A tryptophan in a loop, beside a set of strands bearing histidines and lysines, was the landmark of this site. It belonged to a lactococcin 972 family bacteriocin from Staphylococcus, possibly represented here by a single domain, and the binder was an antibody Fv. Structures and outcomes alike came from computer prediction, and none was confirmed by experiment.

Target sequence: MQKGRKSGGYWIRGTTNKSVISKYKHYTHQGHASVINGNGTHKSGGWKAKGHWSDAVLKRTKHGNEAFYDHT

Starting design: VH: EVQLVESGGGLVKPGGSLRLSCAASGFTFSRSYMSWVRQTPEKRLEWVATIFFGEGGTYFPDSVQGRFTISRDNAKNSLYLQMNSLRAEDTAVYYCARIMEGSSGITFDSWGQGTTVTVSS VL: DIVMTQTPLSLSVTPGQPASISCKSSQSSLYEDIDDYYNWYLQKPGQSPQLLIYLASNRFSGVPDRFSGSGSGTDFTLKISRVEAEDVGVYYCLQTLQLPTTFGGGTKVEIK

Folding the sequences together gives this model.
């Protein structure tokens, strides 16, 4: 799991033993977090207002797990 | 009101190319995931391509991988499908579709009227 | 690829009577906690498809409450409690559990 400031927000992302995770909040704009696993299963946390977490969590696969963030 | 309007369909010979366009309005296009879905003459629905925003990338089924390219122009609220090396089995009505915000999986919550592509010698 | 099999292929229903459409996935549940990544669509005559049900059981905005979805794992059902003339068309299920996302073959609903 990695975390830190990204593009005017805070991004938490990575894999655990069971999950692929993306959590993002932007301090001044809307933020969005999403994940996709190696089977192509996708989850979006939705667009959230400034200061609110967009959260996406899925069951991971062995390979091909990806986490994303975006903001306005 | 959400509107999606496809254009660019037509008759083309096998091996040819076409570029489809979809004009979007009534929502913030740049914040939406978008797809192309086609309907064959047999009335089967087939997913063709998805484009995410940001670095989320593009995805295709094996049947079109390497032949089709999906792209977007957020400044023009437009989605595109470049179709190369067309085959008879690509004959279909092609729909532009929006993916529902915050969805689990891929959920098409808005569809255009479709544009017809016919691949025939 | 996951194959989605719909039954019946067609239905002829007296107005006001219930209808039930089944959709079965070719694969067992891939994950215990992801068992409802399924949608239902209606394509009315001469129109493009429209979303009815997402996540197996949630009605999309503006969809009448006579439509209901249920099921999990590999077996899913769309029910119409009382069929109206405007419900005529072809119903499609869709799995979004994995790529390629795939539709069922469709069920044509007619009024008799």
């Amino acid at each position: 799991m990695q975390k830190g400031r990204k593009s005017g927000g805070y991004w938490i992302r990575g894999t655990t033993n069971k999950s692929v995770i993306s959590k993002y909040k932007h301090y001044t704009h809307q933020g969005h977090a999403s994940v996709i696993n190696g089977n192509g299963t996708h989850k979006s946390g939705g667009w959230k207002a400034k200061g609110h977490w967009s959260d996406a969590v899925l069951k991971r696969t062995k390979h091909g797990n990806e986490a994303f963030y975006d903001h306005t | 009101e959400v509107q999606l309007v496809e254009s660019g369909g037509g008759l083309v010979k096998p091996g040819g190319s076409l570029r489809l366009s979809c004009a979007a309005s009534g929502f913030t296009f740049s914040r939406s995931y978008m797809s192309w879905v086609r309907q064959t003459p047999e009335k089967r629905l087939e997913w063709v391509a998805t484009i995410f925003f940001g670095e989320g990338g593009t995805y295709f089924p094996d049947s079109v991988q390497g032949r089709f390219t999906i792209s977007r122009d957020n400044a023009k609220n437009s989605l595109y499908l470049q179709m190369n090396s067309l085959r008879a089995e690509d004959t279909a009505v092609y729909y532009c579709a929006r993916i529902m915000e915050g969805s689990s999986g891929i959920t098409f919550d808005s569809w255009g009227q479709g544009t017809t592509v016919t691949v025939s010698s | 690829d996951i194959v989605m099999t719909q039954t019946p292929l067609s239905l002829s229903v007296t107005p006001g009577q219930p209808a039930s459409i089944s959709c079965k996935s070719s694969q067992s549940s891939l994950y215990e906690d992801i068992d409802d990544y399924y949608n239902w669509y209606l394509q009315k005559p001469g129109q493009s498809p429209q979303l009815l049900i997402y996540l197996a059981s949630n009605r999309f905005s503006g969809v009448p409450d006579r439509f209901s979805g249920s099921g999990s794992g590999t077996d899913f059902t769309l029910k119409i409690s009382r069929v109206e003339a405007e419900d005529v068309g072809v119903y499609y299920c869709l799995q979004t559990l994995q790529l390629p996302t795939t539709f069922g073959g469709g069920t044509k609903v007619e009024i008799k």

Residues were numbered sequentially along each chain, not by an antibody scheme. Binder residues are marked VH or VL, and those without a chain label belong to the target. In the starting model, VH met the landmark, Trp47, and its neighbors, while VL lay around Asn39, Gly40 and Thr41. In each round, a script mutated the parent, meaning the best design up to that point.

Round 1 combined VH p.Gly105Arg with VL p.Glu32Asp. VH Gly105, in CDR-H3, had shared a backbone hydrogen bond with target His42, while VL Glu32, in CDR-L1, only grazed Lys59. On this prediction, the pair would make binding much weaker, and the parent stayed. No reliable pose emerged. Arginine may have been too bulky so near the target strand, but neither mutation was tested alone.

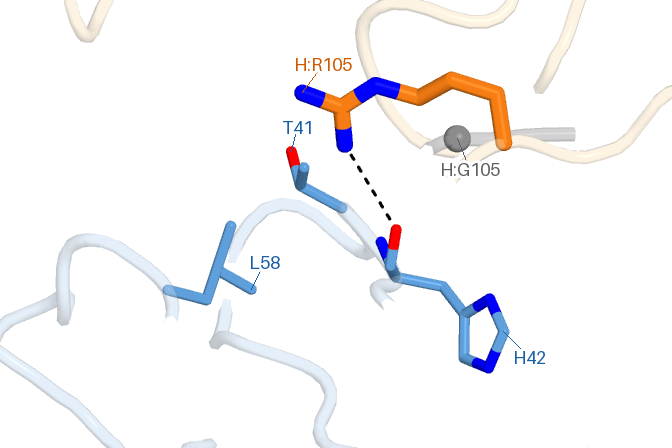
VH p.Gly105Arg near target Thr41, His42 and Leu58, with the old side chain gray, the new one orange and target residues blue. Each close-up shows one of several predicted models, with close polar atoms joined by dashes; the description keeps to bonds found in a majority of the models.

Round 2 tried VH p.Phe53Pro in CDR-H2, where the phenyl ring had rested against target His32, Trp47 and Asp70. As a result, predicted affinity was lost, and the mutation was dropped. Proline held no lasting contact, and although some contacts formed elsewhere, VH Arg31 and Glu101 lost their hydrogen bonds around Trp47. Proline's short ring probably could not fill the aromatic group's place.

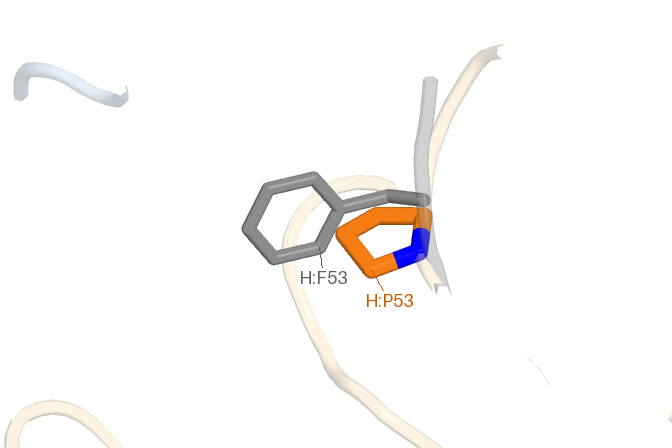
VH p.Phe53Pro, with the old binder laid onto the new pose and no target residue close enough to draw.

Round 3 paired VH p.Arg31Lys with VH p.Ile106Leu. VH Arg31, in CDR-H1, had hydrogen-bonded to target Gln30, bonded through its backbone to Trp47, and lain against Trp47 and Thr72. VH Ile106, in CDR-H3, had no stable contact. These mutations favored binding in the model, and the design became the parent. Lysine, likewise long and positively charged, kept all of arginine's contacts, leucine added none, and VL Tyr31 lost its bond to Asn39. The contacts did not explain the gain.

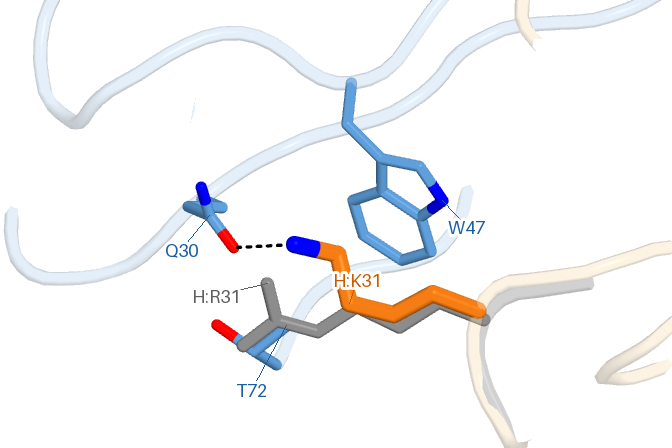
VH p.Arg31Lys beside target Gln30, Trp47 and Thr72.

Round 4 introduced VL p.Gln98Arg in CDR-L3, where glutamine had leaned on target Asn39. The prediction was for stronger binding, so the mutation was carried forward. Arginine leaned on the same residue, but other contacts shifted. VH Phe52 reached Phe68, VH Tyr59 bonded to Glu66, and VH Ser104 bonded to the Ser44 backbone, while three other CDR-H3 hydrogen bonds disappeared. The benefit may have come indirectly, from how the Fv settled.

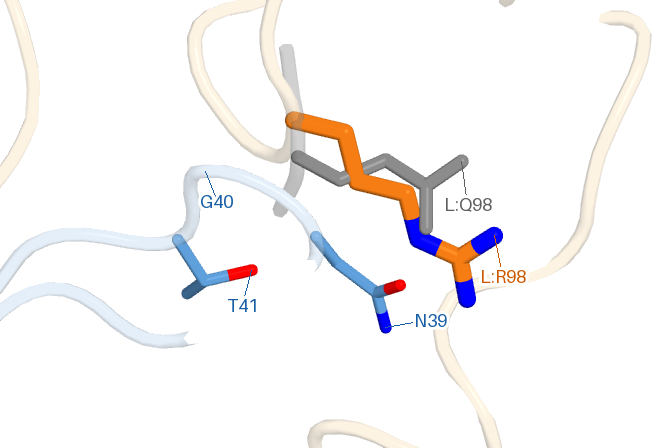
VL p.Gln98Arg beside target Asn39, Gly40 and Thr41.

Round 5 joined VH p.Ser104Gly to VL p.Leu99Phe. VH Ser104 had touched target Lys43 and bonded to the Ser44 backbone. VL Leu99, in CDR-L3, had covered Gly40 and shared a backbone hydrogen bond with Asn39. With both mutations, much of the predicted affinity was lost, and the parent was kept. Glycine made no lasting contact, and phenylalanine touched Ile36 and Gly40 but gave up the Asn39 bond. Either missing hydrogen bond could have mattered.

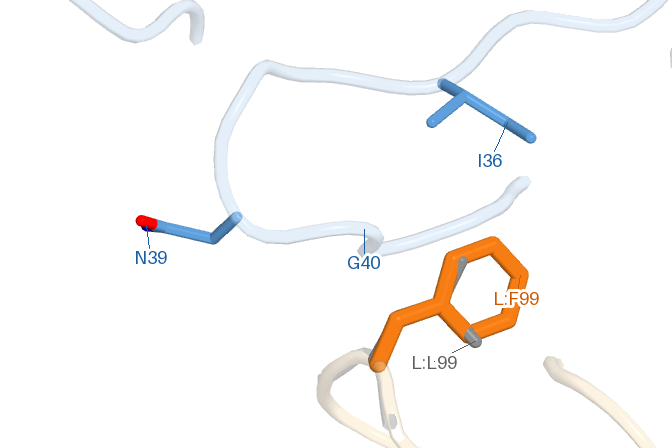
VL p.Leu99Phe beside target Ile36, Asn39 and Gly40.

Round 6 put VH p.Phe53Pro together with VH p.Ser104Gly, replacing the ring against target His32, Trp47 and Asp70 and the serine at Lys43 and Ser44. The combination strongly disfavored modelled binding and was discarded. The complex could not be placed with confidence, perhaps because two separate footholds had gone at once.

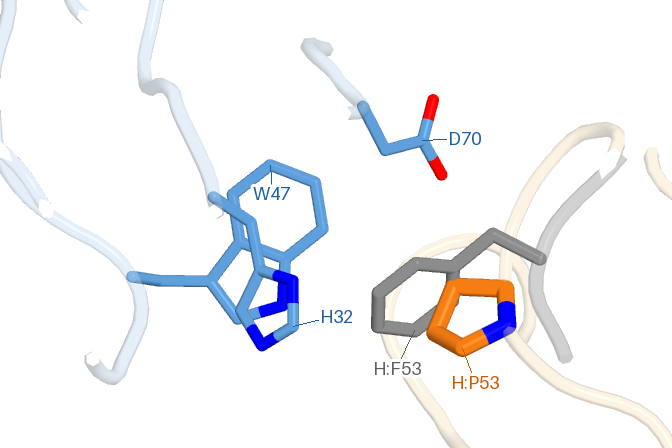
VH p.Phe53Pro with target His32, Trp47 and Asp70.

Round 7 coupled VH p.Phe53Pro, again at the ring beside target Trp47, with VL p.Tyr37Arg in CDR-L1. VL Tyr37 had hydrogen-bonded to the His42 backbone. On this prediction, binding would be much weaker, so neither was retained. Proline reached only Trp47, and arginine merely brushed Thr41 and His42. VH Ser104 and VL Leu99 also lost their bonds to the target backbone, suggesting a disturbance across both chains.

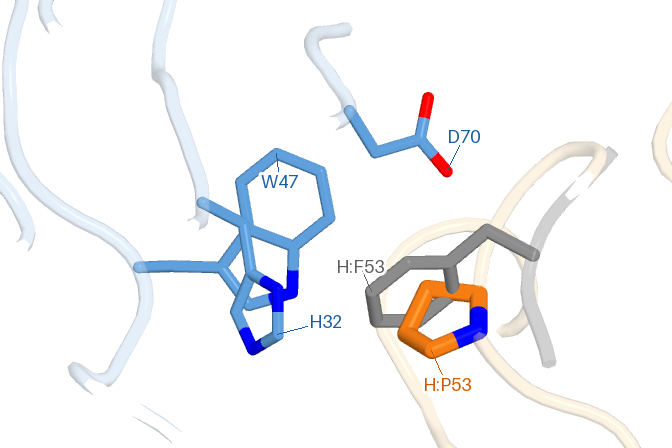
VH p.Phe53Pro, from the pairing with VL p.Tyr37Arg, near target His32, Trp47 and Asp70.

Round 8 changed adjacent CDR-H3 residues through VH p.Ser103Leu and VH p.Ser104Phe. The first serine had skimmed target His42 and Ser44, and the second had touched Lys43 and bonded to the Ser44 backbone. As a result, predicted affinity fell sharply, leaving the parent in place. No trustworthy pose was found. Two large hydrophobic side chains probably fitted poorly against this polar stretch, and neither could offer a hydrogen bond.

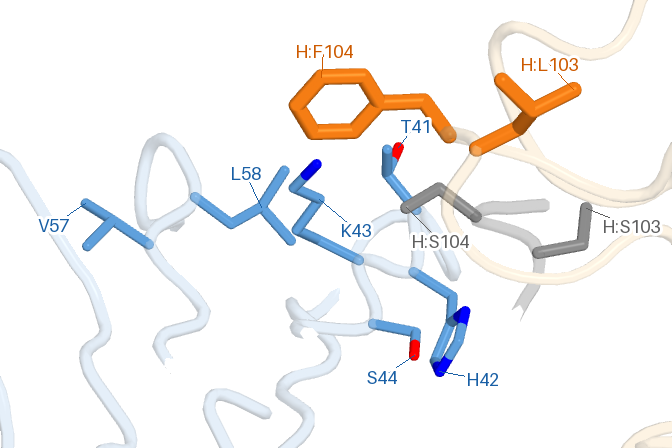
VH p.Ser103Leu and p.Ser104Phe near target His42, Lys43 and Ser44.

Round 9 tested VH p.Phe53Asn with VH p.Ser104Thr, at the positions that had met target His32, Trp47 and Asp70 on one hand and Lys43 and Ser44 on the other. The pair heavily disfavored binding in the model and was set aside. Asparagine bonded to Asp70 but lost the ring's packing. Threonine still touched Lys43 yet missed the Ser44 bond, possibly because its extra methyl group turned the hydroxyl away. Their separate costs were unknown.

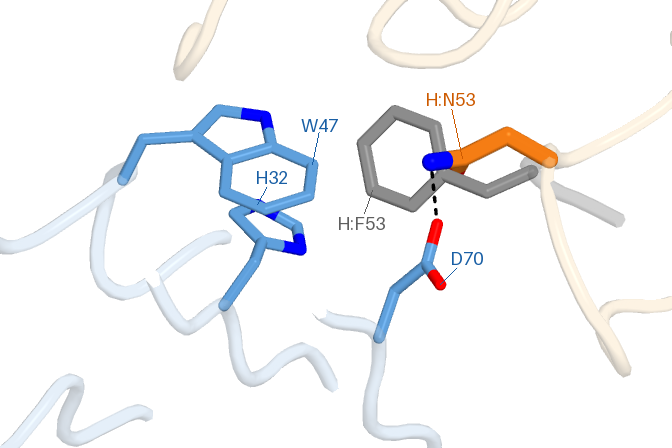
VH p.Phe53Asn with target His32, Trp47 and Asp70.

Round 10 brought in VH p.Ser30Thr and VL p.Leu99Tyr. VH Ser30, in CDR-H1, had just grazed target Trp47, while VL Leu99 had covered Gly40 and bonded to the Asn39 backbone. Binding was predicted to be much weaker, and the parent remained. Both new residues kept the old contacts. Elsewhere, VH Glu101 left Trp47 and VL Glu32 left Thr41, but other contacts formed, so the size of the drop had no clear explanation.

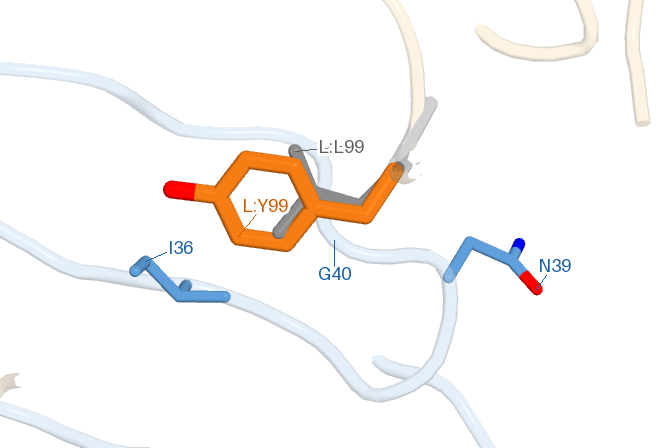
VL p.Leu99Tyr beside target Ile36, Asn39 and Gly40.

Round 11 applied VH p.Phe53Pro alone to the current parent, in which the ring still lay against target His32, Trp47 and Asp70. Predicted affinity was lost as a result, and phenylalanine stayed. Proline had no stable partner, and VH Lys31 lost its backbone bond to Trp47. As in round 2, the ring seemed to support its CDR-H1 neighbor's contacts as well as its own.

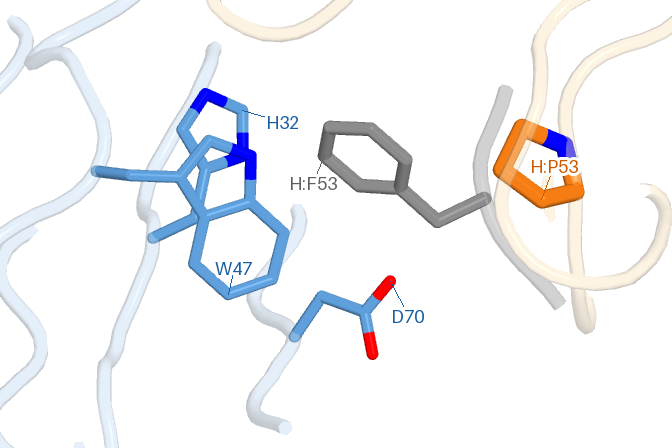
VH p.Phe53Pro as a single mutation, with target His32, Trp47 and Asp70.

Round 12 combined VH p.Ser104Arg, at the serine touching target Lys43 and Ser44, with VL p.Tyr31Val. VL Tyr31, in CDR-L1, had rested on Lys59, bonded to it through its own backbone, and bonded to the Arg60 backbone. Together they strongly disfavored predicted binding and were dropped. Arginine lost the Ser44 bond and set a positive charge beside Lys43, while valine kept only the backbone bond to Lys59. Both repulsion and lost contact were plausible causes.

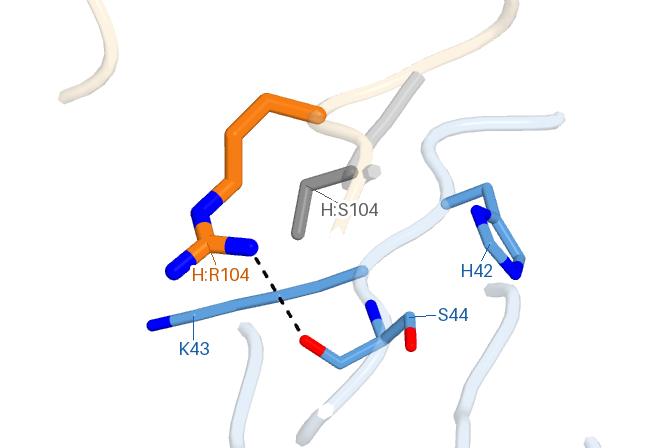
VH p.Ser104Arg beside target His42, Lys43 and Ser44.

Round 13 isolated VH p.Ser104Gly, removing the side chain that met target Lys43 and the Ser44 backbone. On this prediction, that mutation would make binding much weaker, so serine was retained. Glycine held no lasting contact. Every replacement tried here had failed to show the Ser44 bond, which suggested that a small, precisely placed hydroxyl mattered.

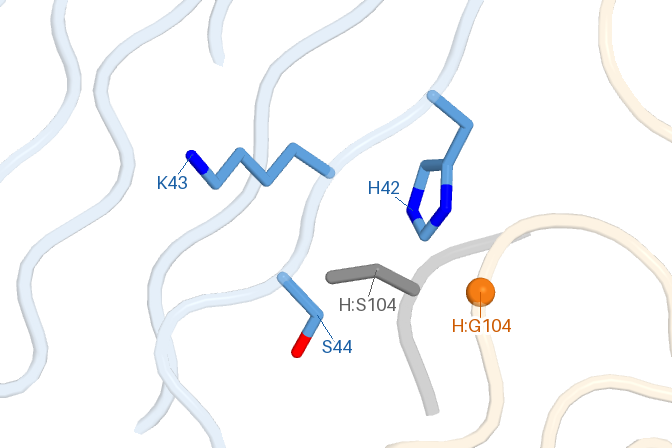
VH p.Ser104Gly beside target His42, Lys43 and Ser44.

Round 14 tested VL p.Tyr37Arg alone, replacing the tyrosine bonded to the target His42 backbone. A large share of predicted affinity was lost, and the parent was unchanged. Arginine made the same bond, but VL Tyr31 lost its bond to Lys59, VL Glu32 left Thr41, and VL Leu99 switched its backbone bond from Asn39 to Gly40. The rigid, neutral ring may have helped position the surrounding loops.

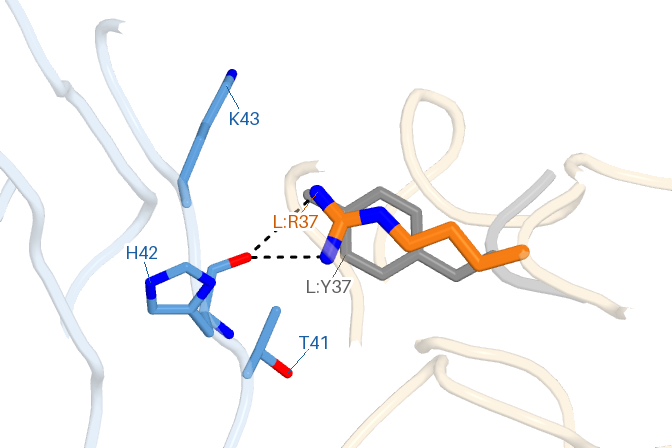
VL p.Tyr37Arg beside target Thr41, His42 and Lys43.

Round 15 paired VH p.Glu55Gly in CDR-H2 with VL p.Thr101Tyr in CDR-L3. Neither original residue had a stable target contact. The mutations favored modelled binding, and both passed into the new parent. Glycine remained out of contact, while tyrosine bonded to the target Gly40 backbone. VL Tyr31 traded its backbone bond to Lys59 for bonds to Asn37, Asn39 and Thr41. The longer reach of VL Tyr101 plausibly helped, though the glycine's share could not be separated.

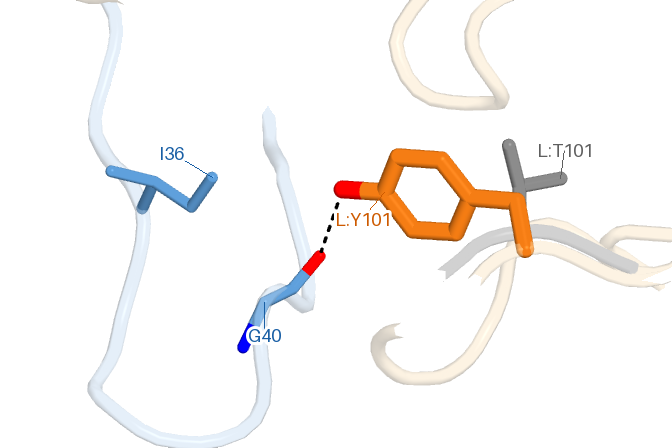
VL p.Thr101Tyr beside target Ile36 and Gly40.

Round 16 introduced VH p.Lys31His and VH p.Gly57Ile. VH Lys31 had bonded to target Gln30 and Trp47 and lain against Trp47 and Thr72, while VH Gly57, in CDR-H2, had brushed Phe68. The prediction was for weaker binding, so neither was kept. Isoleucine settled against Phe68, but histidine retained only Thr72. The shorter side chain probably gave up more than isoleucine added.

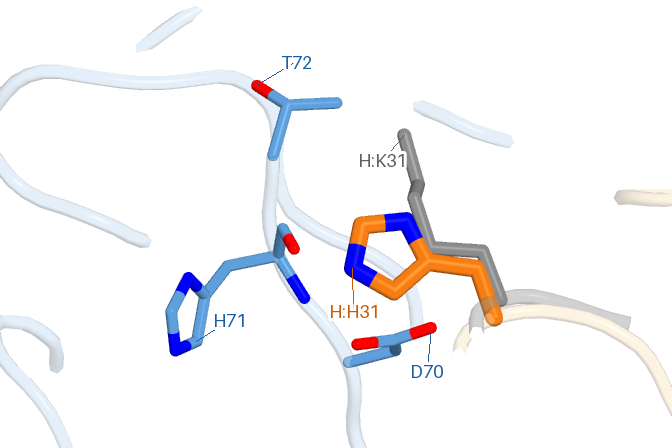
VH p.Lys31His near target Asp70, His71 and Thr72, with the old binder laid onto the new pose.

Round 17 tried VH p.Lys31Phe, at the same lysine spanning target Gln30, Trp47 and Thr72. As a result, predicted affinity declined, and lysine stayed. Phenylalanine touched all three and kept the backbone bond to Trp47, but could not hydrogen-bond to Gln30, and VL Ile34 slipped off Lys43. Histidine had also missed Gln30, so the position appeared to suit a long chain with a hydrogen-bonding tip.

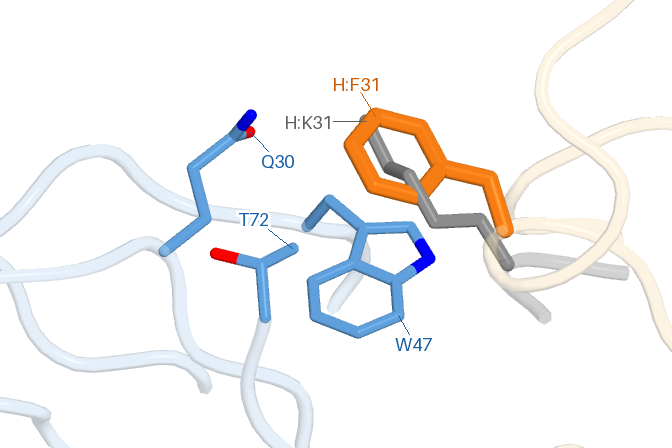
VH p.Lys31Phe beside target Gln30, Trp47 and Thr72.

Round 18 combined VL p.Ile34Leu in CDR-L1 with VL p.Leu97Gly in CDR-L3. The isoleucine had rested on target Lys43, and the leucine's backbone had bonded to Thr41. These mutations disfavored predicted binding and were discarded. Glycine kept the backbone bond, but VL Leu34 only skimmed Thr41, Lys43 and Leu58. VL Asp33 lost its salt bridge to Lys43, and VL Tyr31 its bonds to Asn39 and Thr41. Either mutation might have loosened CDR-L1.

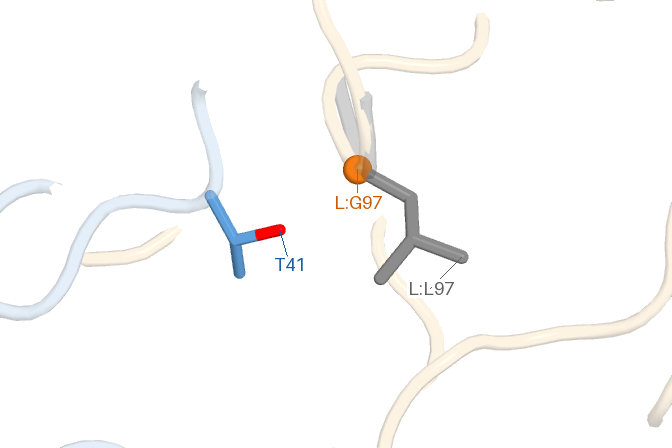
VL p.Leu97Gly beside target Thr41.

The best design overall came from round 15 and carried VH p.Arg31Lys, p.Glu55Gly and p.Ile106Leu with VL p.Gln98Arg and p.Thr101Tyr. It was predicted to bind far better than the start, with a confidently modelled interface.

Final design: VH: EVQLVESGGGLVKPGGSLRLSCAASGFTFSKSYMSWVRQTPEKRLEWVATIFFGGGGTYFPDSVQGRFTISRDNAKNSLYLQMNSLRAEDTAVYYCARIMEGSSGLTFDSWGQGTTVTVSS VL: DIVMTQTPLSLSVTPGQPASISCKSSQSSLYEDIDDYYNWYLQKPGQSPQLLIYLASNRFSGVPDRFSGSGSGTDFTLKISRVEAEDVGVYYCLQTLRLPYTFGGGTKVEIK

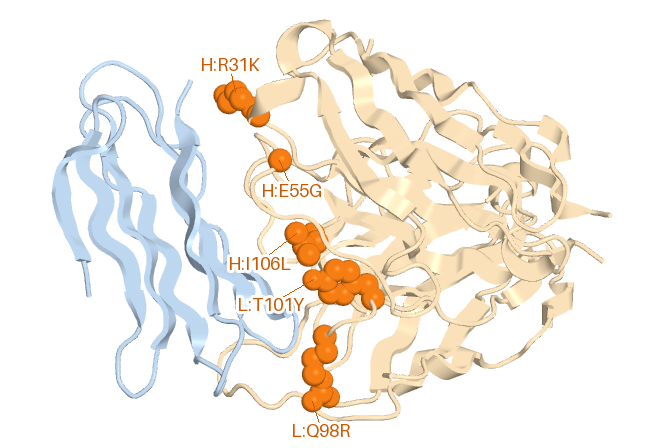
The final complex, with the target pale blue, the binder pale orange and the side chains that differ from the start as orange spheres.

The predictions favored a binder that held both the target's Trp47 patch and its stretch from Asn39 to Ser44. At the patch, they preferred phenylalanine at VH 53 and a long, positively charged hydrogen-bond donor at VH 31. Along the stretch, they favored a small serine at VH 104 and tyrosine at VL 37, both bonding to the target backbone. The best model also had tyrosines at VL 31 and 101 making hydrogen bonds, arginine and leucine at VL 98 and 99 over Asn39 and Gly40, and VL Asp33 and Ile34 meeting Lys43 with opposite charge and a hydrophobic surface. VH Tyr33, Phe52 and Tyr59 added aromatic contacts that were never tested by mutation.

The predictions argued most directly against proline at VH 53, phenylalanine at VH 31, glycine at VH 104 and arginine at VL 37. Less certainly, because the evidence came from paired mutations, they also disfavored aromatic rings at VL 99, positive charge beside target Lys43, and added bulk at VH 103 to 105.